Antibody Fv design against a bacterial SpoVG family protein

A surface crowded with charged and polar side chains is hard to bind, because each group buried must be compensated for the water it loses. The site on this bacterial SpoVG family protein posed that problem: glutamates, arginines and amides lay among scattered hydrophobic residues, along a helical stretch and the neighbouring strands and loops. All structures and binding effects here were model predictions, not experimental findings.

Target sequence: MATPKNIQQDIPTPQVEARIDRLVDGDFKTKAYASATIAGAFAVHGIRIIESDKGRFVSMPQESYQKHGQTKYNDTFHAITAEARTALVEAVNTAYEQKLREQQEQNSQQAMSQQM

Starting Fv: VH: QVQLVQSGAEVKKPGASVKVSCKASGYTFTFYAINWVRQAPGQGLEWMGEIYPSSGKTYYDEKFQGRVTMTRDTSISTAYMELSRLRSDDTAVYYCARLNLASYRSLDYWGQGTTVTVSS VL: DIQMTQSPSFLSASVGDRVTITCRASQSILNYLAWYQQKPEKAPKRLIYKASSLASGVPSRFSGSGSGTEFTLTISSLQPEDFATYYCQQTLLGKSTFGQGTKLEIK

Predicted starting complex, target first:
């Protein structure tokens, strides 16, 4: 007696491209703001790169509201599958690494000019 | 808690190769580059190169270009450094260390070191 | 390539002393400098990053200063556990370089 197979067609992980909108100077936990283009068709803004003692993580865009005199936050966007979350987080992290290396290269060039 | 655990000591003959592993835990492996730094007996620290686990991109000191290969396996959060055509002056302790880009590329966590001895 | 020169190479001091170790870069590295402590047969431990930022868990008696080409690590009141070798590292160029080290002995 053959066991029935439940064959589900996987939902394709959408293409994600990320970019760093700006780096944050100073000793803040937020290190950068990022945007992502989803499936070549949708743009998500307000993504943050956070660096804390517990490590780096990618924070989804949020909106604030007041409840009983306290500020509360809701995510306005998030991935609902593990595969989509990984694709988004890796794209943002890769863009962040590239941006920091570009800054380092620019700072290196500036330091050489000042020596001259 | 962040840990970098390296493979055990190795004894090699001149002309052989060695591959040292560095297993990361306690953080997202693909978020931080791994640097490799060695220290000959009684000597200072010598940077060898780095790998970005997300892309696999590598950067090597020209002293080691052509002899060193840095790789990673993201499925087991492990970085590798392979040094070929070993010479007696490659005898050293080899460290992996985590690069923190937000701290201006400082090395915030280090492995325990792997002693590689090259002798005839 | 950027040469990093530490001074002194050896330092002997008493518990309670203020100790200063200097690191000089052959060209400007802005504030891309880190300090490490290495005890015998142990891996290095980060003390300072960005020239003057204290790493988490490092005692406040350690401080760093400087920018450009000259940097200092200061221990304000030397403790017995501070016996170690200290290294500076430039982190501006992709090919990172370390100073030759300063061995600190406690009397």

Binder residues carry HC (heavy chain) or LC (light chain), and residues without a prefix belong to the target. Numbering is sequential along each chain and follows no antibody scheme. Each step was made on, and compared with, the incumbent, the best design up to that point.

1. In the model, HC Y52F rendered the binder less sticky toward the target. HC Tyr52, in CDR-H2, had rested against Glu97 and Arg101 and hydrogen-bonded to the arginine. Phenylalanine keeps the ring but lacks the hydroxyl, so losing that bond was a plausible cause, although the variant could not be placed reliably. The starting design remained the incumbent.

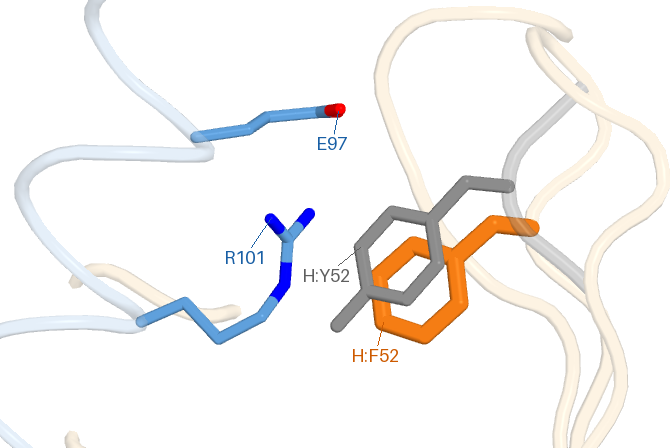
HC Y52F beside Glu97 and Arg101, with the old side chain in gray, the new one in orange and target residues in blue. Throughout, dashed lines are the polar contacts of just the one model drawn; the text follows the consensus of the predictions, so the two can differ.

2. Under HC Y52F + HC S103Q, the predicted interface became weaker, and the pair was dropped. The hydroxyl of HC Tyr52 was again removed, while HC Ser103, in CDR-H3, had made no lasting contact with the target. No dependable pose showed whether the longer glutamine reached a partner, and its own effect remained unknown.

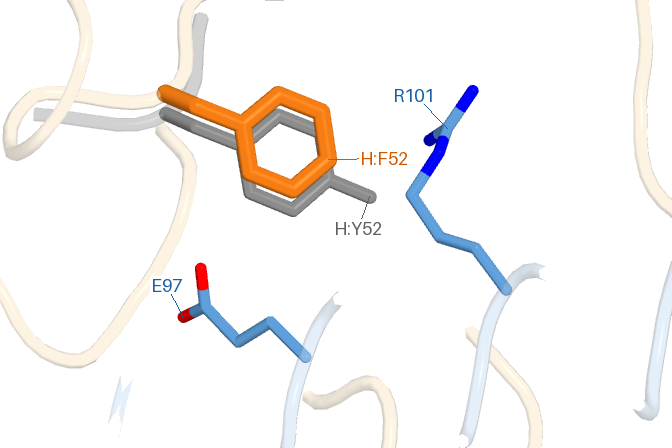
HC Y52F with target Glu97 and Arg101.

3. HC F31I was tried; binding dropped sharply, per the model. HC Phe31, in CDR-H1, had nestled among Arg56, Phe57, Val58, Val89 and Asn93, spanning strand and helix, with a backbone hydrogen bond to Arg56. The variant's pose was uncertain, but a smaller, branched isoleucine probably could not cover this partly hydrophobic patch as a flat ring did. The phenylalanine stayed.

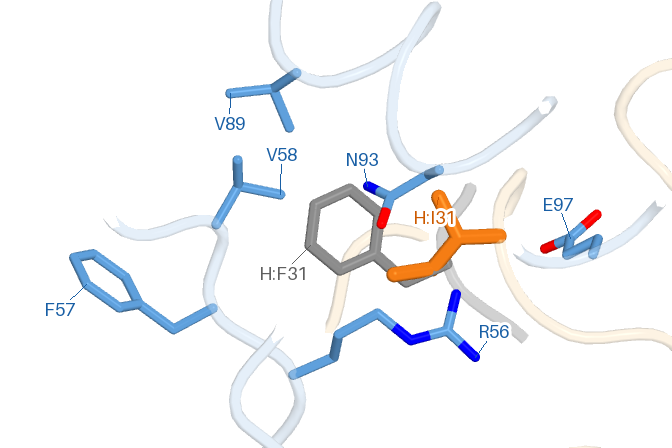
HC F31I among target Arg56, Phe57, Val58, Val89, Asn93 and Glu97.

4. HC Y32I + HC Y52N appeared to impair predicted binding severely. HC Tyr32, in CDR-H1, had lain against Glu51 and Arg56, hydrogen-bonding to the glutamate and to the arginine's backbone. Isoleucine has no polar group for those bonds, and asparagine lacks the reach that HC Tyr52 had toward Glu97 and Arg101. The pair gave no trustworthy pose and was discarded, with each edit's share of the loss unresolved.

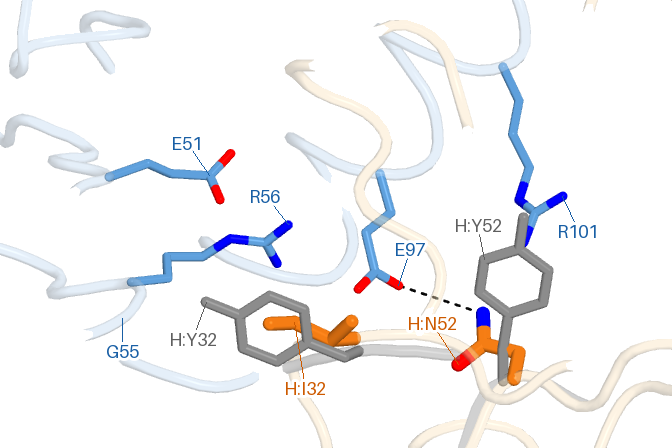
HC Y32I + HC Y52N with target Glu51, Gly55, Arg56, Glu97 and Arg101.

5. With LC L30N, computed binding came out far weaker than for the incumbent, which was retained. LC Leu30, in CDR-L1, had leaned on Asn107 and Ala111. Trading that nonpolar contact for a small amide may have been costly in this background, but the model settled on no pose that could confirm it.

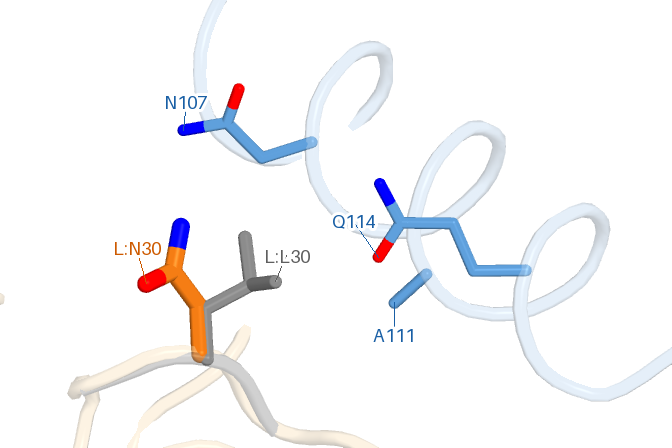
LC L30N laid onto the earlier design's pose, near target Asn107, Ala111 and Gln114.

6. HC T30R rendered the modelled binder much less sticky and was rejected. HC Thr30, in CDR-H1, had touched and hydrogen-bonded to Glu90, while its backbone bonded to Asn93. Arginine complements glutamate in charge, yet the variant had no reliable placement. Its long side chain may have been unable to fit where a short hydroxyl-bearing one already reached.

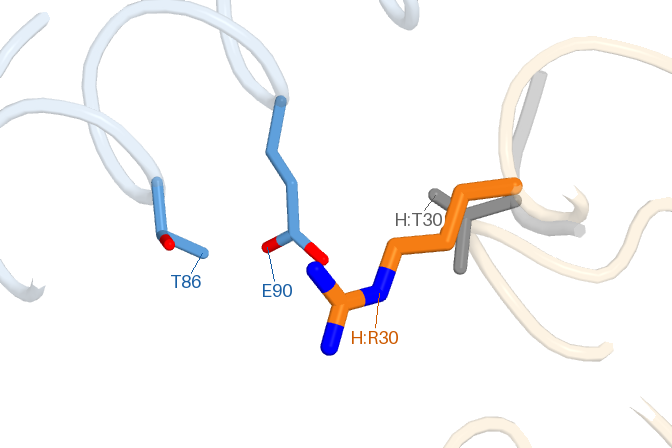
HC T30R with target Thr86 and Glu90.

7. Under LC L30N + LC L93H, the predicted interface became much stronger, and this design became the incumbent. In CDR-L3, LC Leu93 had only rested on Ser108; LC His93 kept that contact, hydrogen-bonded to the serine and reached Met112. LC Asn30 merely grazed Asn107 and Ala111. Elsewhere, LC Leu92 gained packing against Gln104, and HC Thr30 lost its backbone bond to Asn93. The design differed from that of step 5 only by the histidine, which therefore earned the credit in this background. Its ring probably suited a spot where a hydroxyl lay beside a hydrophobic side chain.

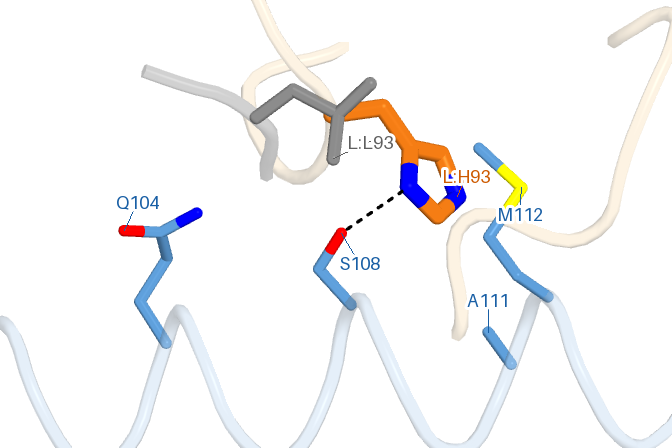
LC L93H with target Gln104, Ser108, Ala111 and Met112.

8. LC Y32M was tried; modelled binding fell steeply. LC Tyr32, in CDR-L1, had lain against Gln104 and Asn107 and hydrogen-bonded to the latter. Flexible methionine offers these amides neither a flat face nor a hydroxyl, a likely reason for the loss, though the variant's pose was unresolved. The tyrosine was kept.

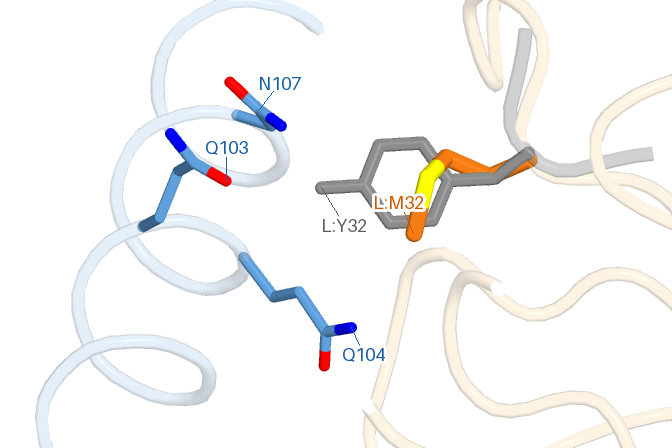
LC Y32M with target Gln103, Gln104 and Asn107.

9. LC S28M appeared to have little effect on predicted binding. LC Ser28, in CDR-L1, had only brushed Ala111, whereas methionine settled against Ala111 and Gln115 and made a backbone hydrogen bond to Gln115. HC Thr30 also regained its backbone bond to Asn93. The contacts did not explain why these additions brought no benefit, and the edit was not carried forward.

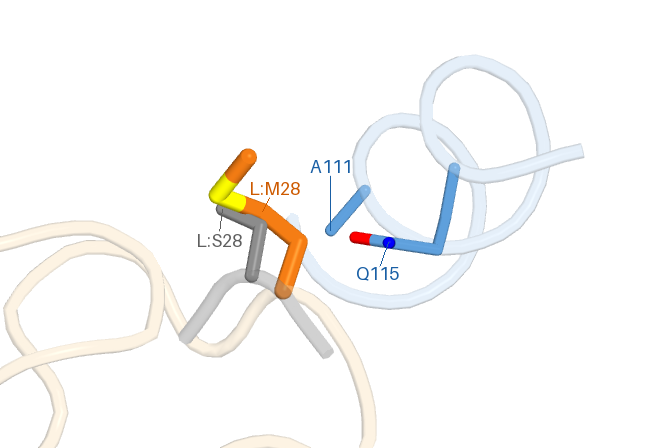
LC S28M with target Ala111 and Gln115.

10. With LC H93P, computed binding came out far weaker than for the incumbent, and the histidine stayed. Proline's side chain could not reproduce the hydrogen bond to Ser108 and seemed unlikely to reach Met112. It also restricts the backbone and may have distorted CDR-L3, but no credible pose separated these possibilities.

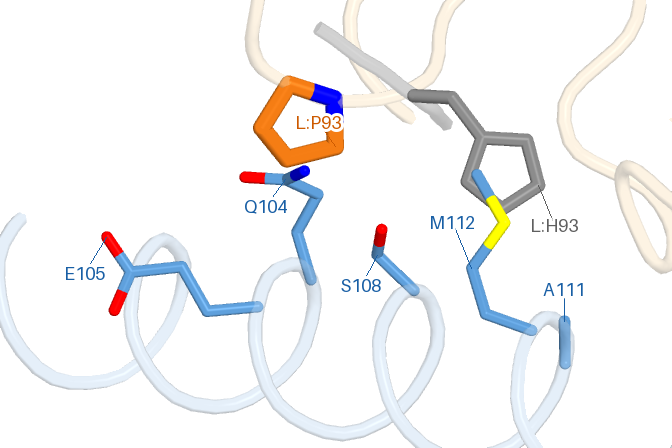
LC H93P laid onto the earlier design's pose, near target Gln104, Glu105, Ser108, Ala111 and Met112.

11. In the model, HC Y32G + LC L92S rendered the binder much less sticky. HC Gly32 gave up the tyrosine's contacts with Glu51 and Arg56 for a backbone hydrogen bond to Glu97. In CDR-L3, LC Leu92 had covered Gln104, Asn107 and Ser108, with a backbone bond to Gln104; serine instead bonded only to Asn107. HC Phe31 lost its backbone bond to Arg56, and LC Tyr32 lost its Gln104 packing and Asn107 bond. Gains included a salt bridge from HC Glu50 to Arg101 and hydrogen bonds from HC Thr30 to Asn93 and HC Ser54 to Thr94. New polar links apparently could not replace the lost fit, though neither edit could be blamed alone. Both were dropped.

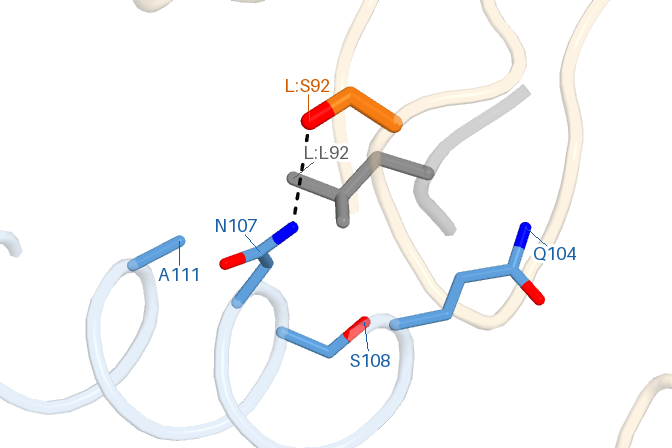
LC L92S with target Gln104, Asn107, Ser108 and Ala111.

12. Under HC L101Y, the predicted interface became neither clearly stronger nor weaker, so the incumbent stood. HC Leu101, in CDR-H3, had touched Glu97 and Leu100, and tyrosine kept only Leu100. HC Glu50 gained a salt bridge and HC Tyr52 a hydrogen bond to Arg101, and HC Thr30 recovered its backbone bond to Asn93. However, HC Tyr32 lost its bond to Glu51 and LC Leu92 its packing against Gln104. The gains and losses may have cancelled.

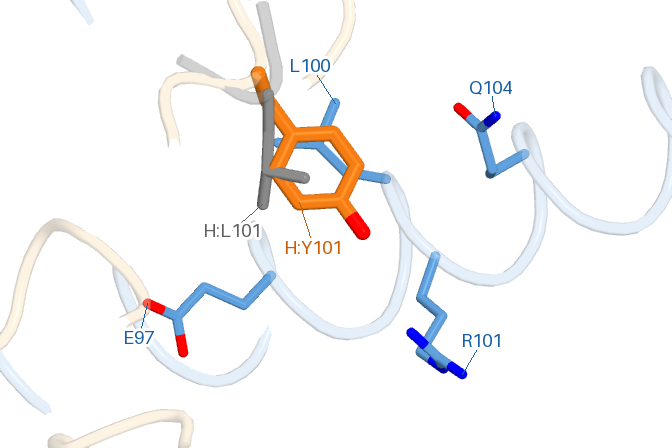
HC L101Y with target Glu97, Leu100, Arg101 and Gln104.

13. HC R105G was tried; binding rose, per the model, and the variant became the incumbent. HC Arg105, in CDR-H3, had rested on Gln104, while glycine made no persistent contact. HC Phe31 gained a backbone hydrogen bond to Asn93, and LC Lys50 lost its salt bridge to Asp27. In the starting design HC Arg105 had sat close to the target's Arg101, so relief of charge repulsion was one possible explanation. A more flexible loop was another.

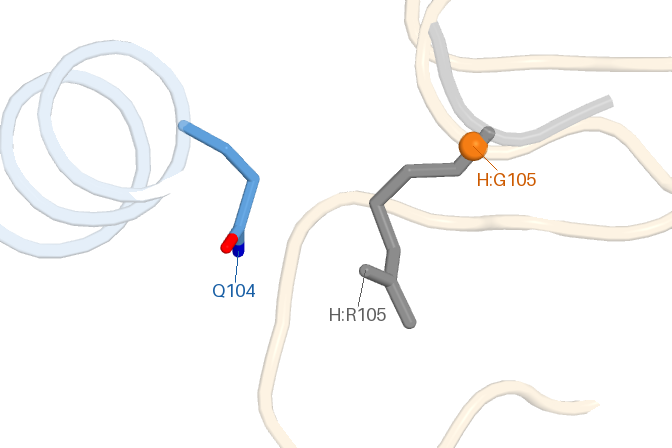
HC R105G with target Gln104.

14. HC L101Y + LC S28N appeared to impair computed binding greatly, and neither edit was kept. HC Leu101 had by now contacted Glu97, Leu100 and Arg101; tyrosine again let go of Glu97. LC Asn28 pressed on Ala111, where serine had skimmed Ala111 and Gln115. As in step 12, HC Tyr32 lost its bond to Glu51, and this time LC Tyr32 lost its packing against Asn107. Since HC L101Y had been neutral earlier, the damage could have come from the asparagine, the combination or the new HC Gly105 background.

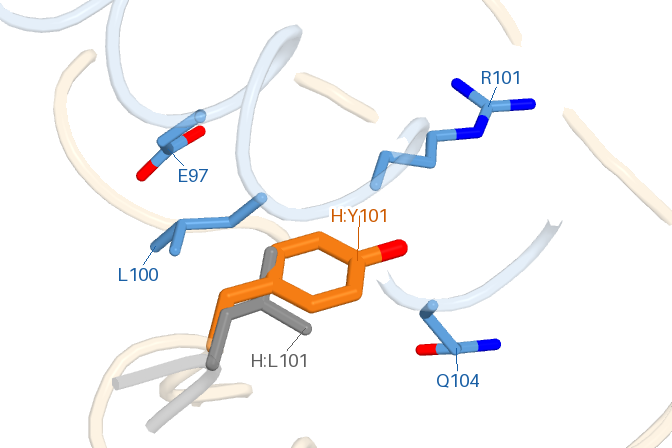
HC L101Y with target Glu97, Leu100, Arg101 and Gln104.

15. With LC L92F + LC H93R, predicted binding came out far weaker than for the incumbent. These adjacent CDR-L3 positions had together covered Gln104, Asn107, Ser108 and Met112. Both replacements were larger and may have crowded the helix, while arginine also brought a charge to these uncharged partners. The pair yielded no firm pose and was set aside without either edit being isolated.

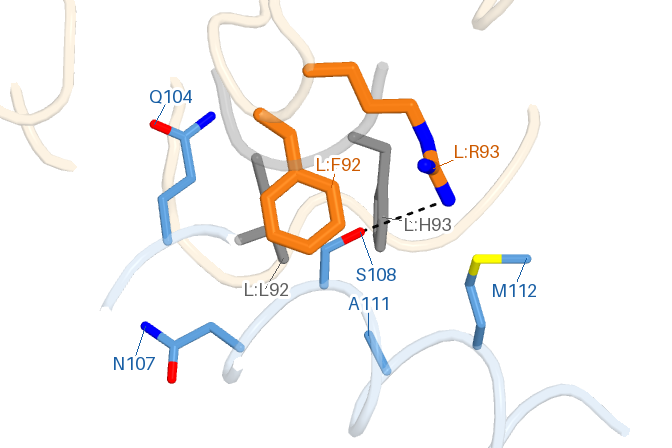
LC L92F + LC H93R with target Gln104, Asn107, Ser108, Ala111 and Met112.

16. LC Y32Q rendered the modelled binder far less sticky and was discarded. Glutamine could in principle hydrogen-bond to Asn107 as the tyrosine had, but no convincing pose emerged. Together with step 8, this suggested that neither a polar nor a hydrophobic flexible chain could replace the tyrosine against Gln104 and Asn107.

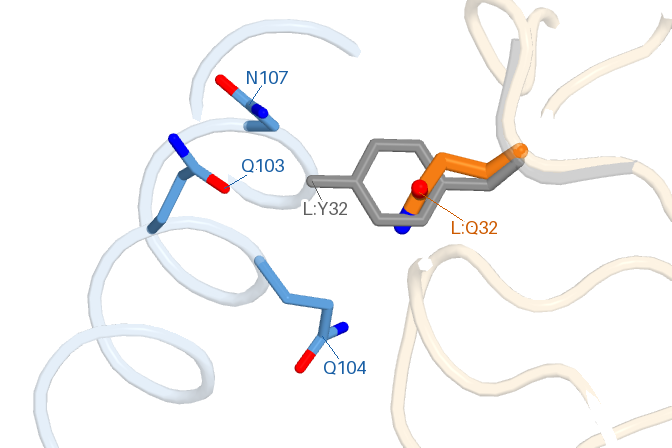
LC Y32Q laid onto the earlier design's pose, near target Gln103, Gln104 and Asn107.

17. Under HC L101F + LC L92F, the predicted interface became much weaker, and the incumbent was unchanged. The two leucines had lain along the helical stretch from Glu97 to Ser108, and the variant could not be positioned with confidence. LC L92F had also featured in step 15, and HC position 101 had tolerated a ring in step 12. Excess bulk at LC position 92 was thus a reasonable suspect, although that edit was never tested alone.

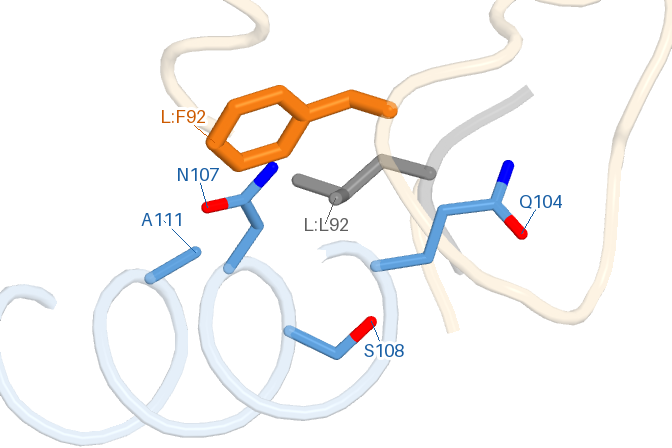
LC L92F with target Gln104, Asn107, Ser108 and Ala111.

The best design overall was the incumbent from step 13, carrying HC R105G + LC L30N + LC L93H. It was predicted to bind far better than the starting Fv, with moderate confidence in the modelled interface.

Final Fv: VH: QVQLVQSGAEVKKPGASVKVSCKASGYTFTFYAINWVRQAPGQGLEWMGEIYPSSGKTYYDEKFQGRVTMTRDTSISTAYMELSRLRSDDTAVYYCARLNLASYGSLDYWGQGTTVTVSS VL: DIQMTQSPSFLSASVGDRVTITCRASQSINNYLAWYQQKPEKAPKRLIYKASSLASGVPSRFSGSGSGTEFTLTISSLQPEDFATYYCQQTLHGKSTFGQGTKLEIK

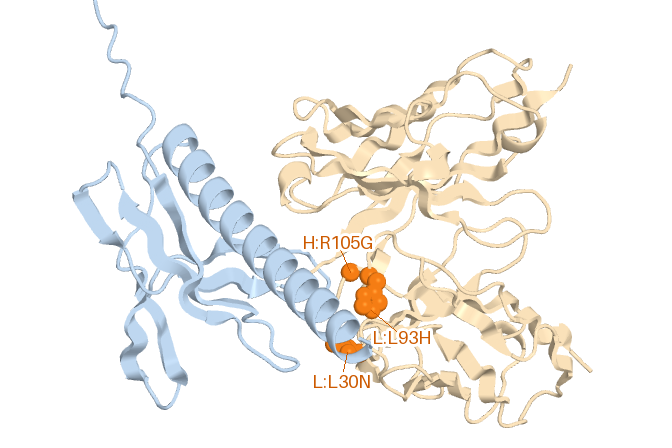
The whole final complex, with the target in pale blue, the binder in pale orange and the side chains that differ from the start as orange spheres.

For this target, the predictions favored a binder that held both ends of the site. At one end, they favored an aromatic ring at HC Phe31 against Arg56, Val58, Val89 and Asn93, a hydroxyl-bearing ring at HC Tyr32 for Glu51 and Arg56, and a short polar side chain at HC Thr30 for Glu90. In the middle, HC Leu101 supplied hydrophobic packing, and glycine was preferred to arginine at HC position 105. Tyrosine was preferred at HC position 52 early on, although it was not among the final contacts. At the other end, the predictions favored LC Tyr32 against Gln104 and Asn107, a medium-sized aliphatic residue at LC Leu92, and a hydrogen-bonding ring at LC His93 for Ser108 and Met112. The untested LC Gln27 added a hydrogen bond to Gln115.

The predictions argued against replacing the interface rings with non-aromatic side chains, putting arginine at HC position 30 or proline at LC position 93, enlarging LC positions 92 and 93 together, and using LC L30N on its own. Overall, they favored close packing joined to well-placed hydrogen bonds over simply adding contacts.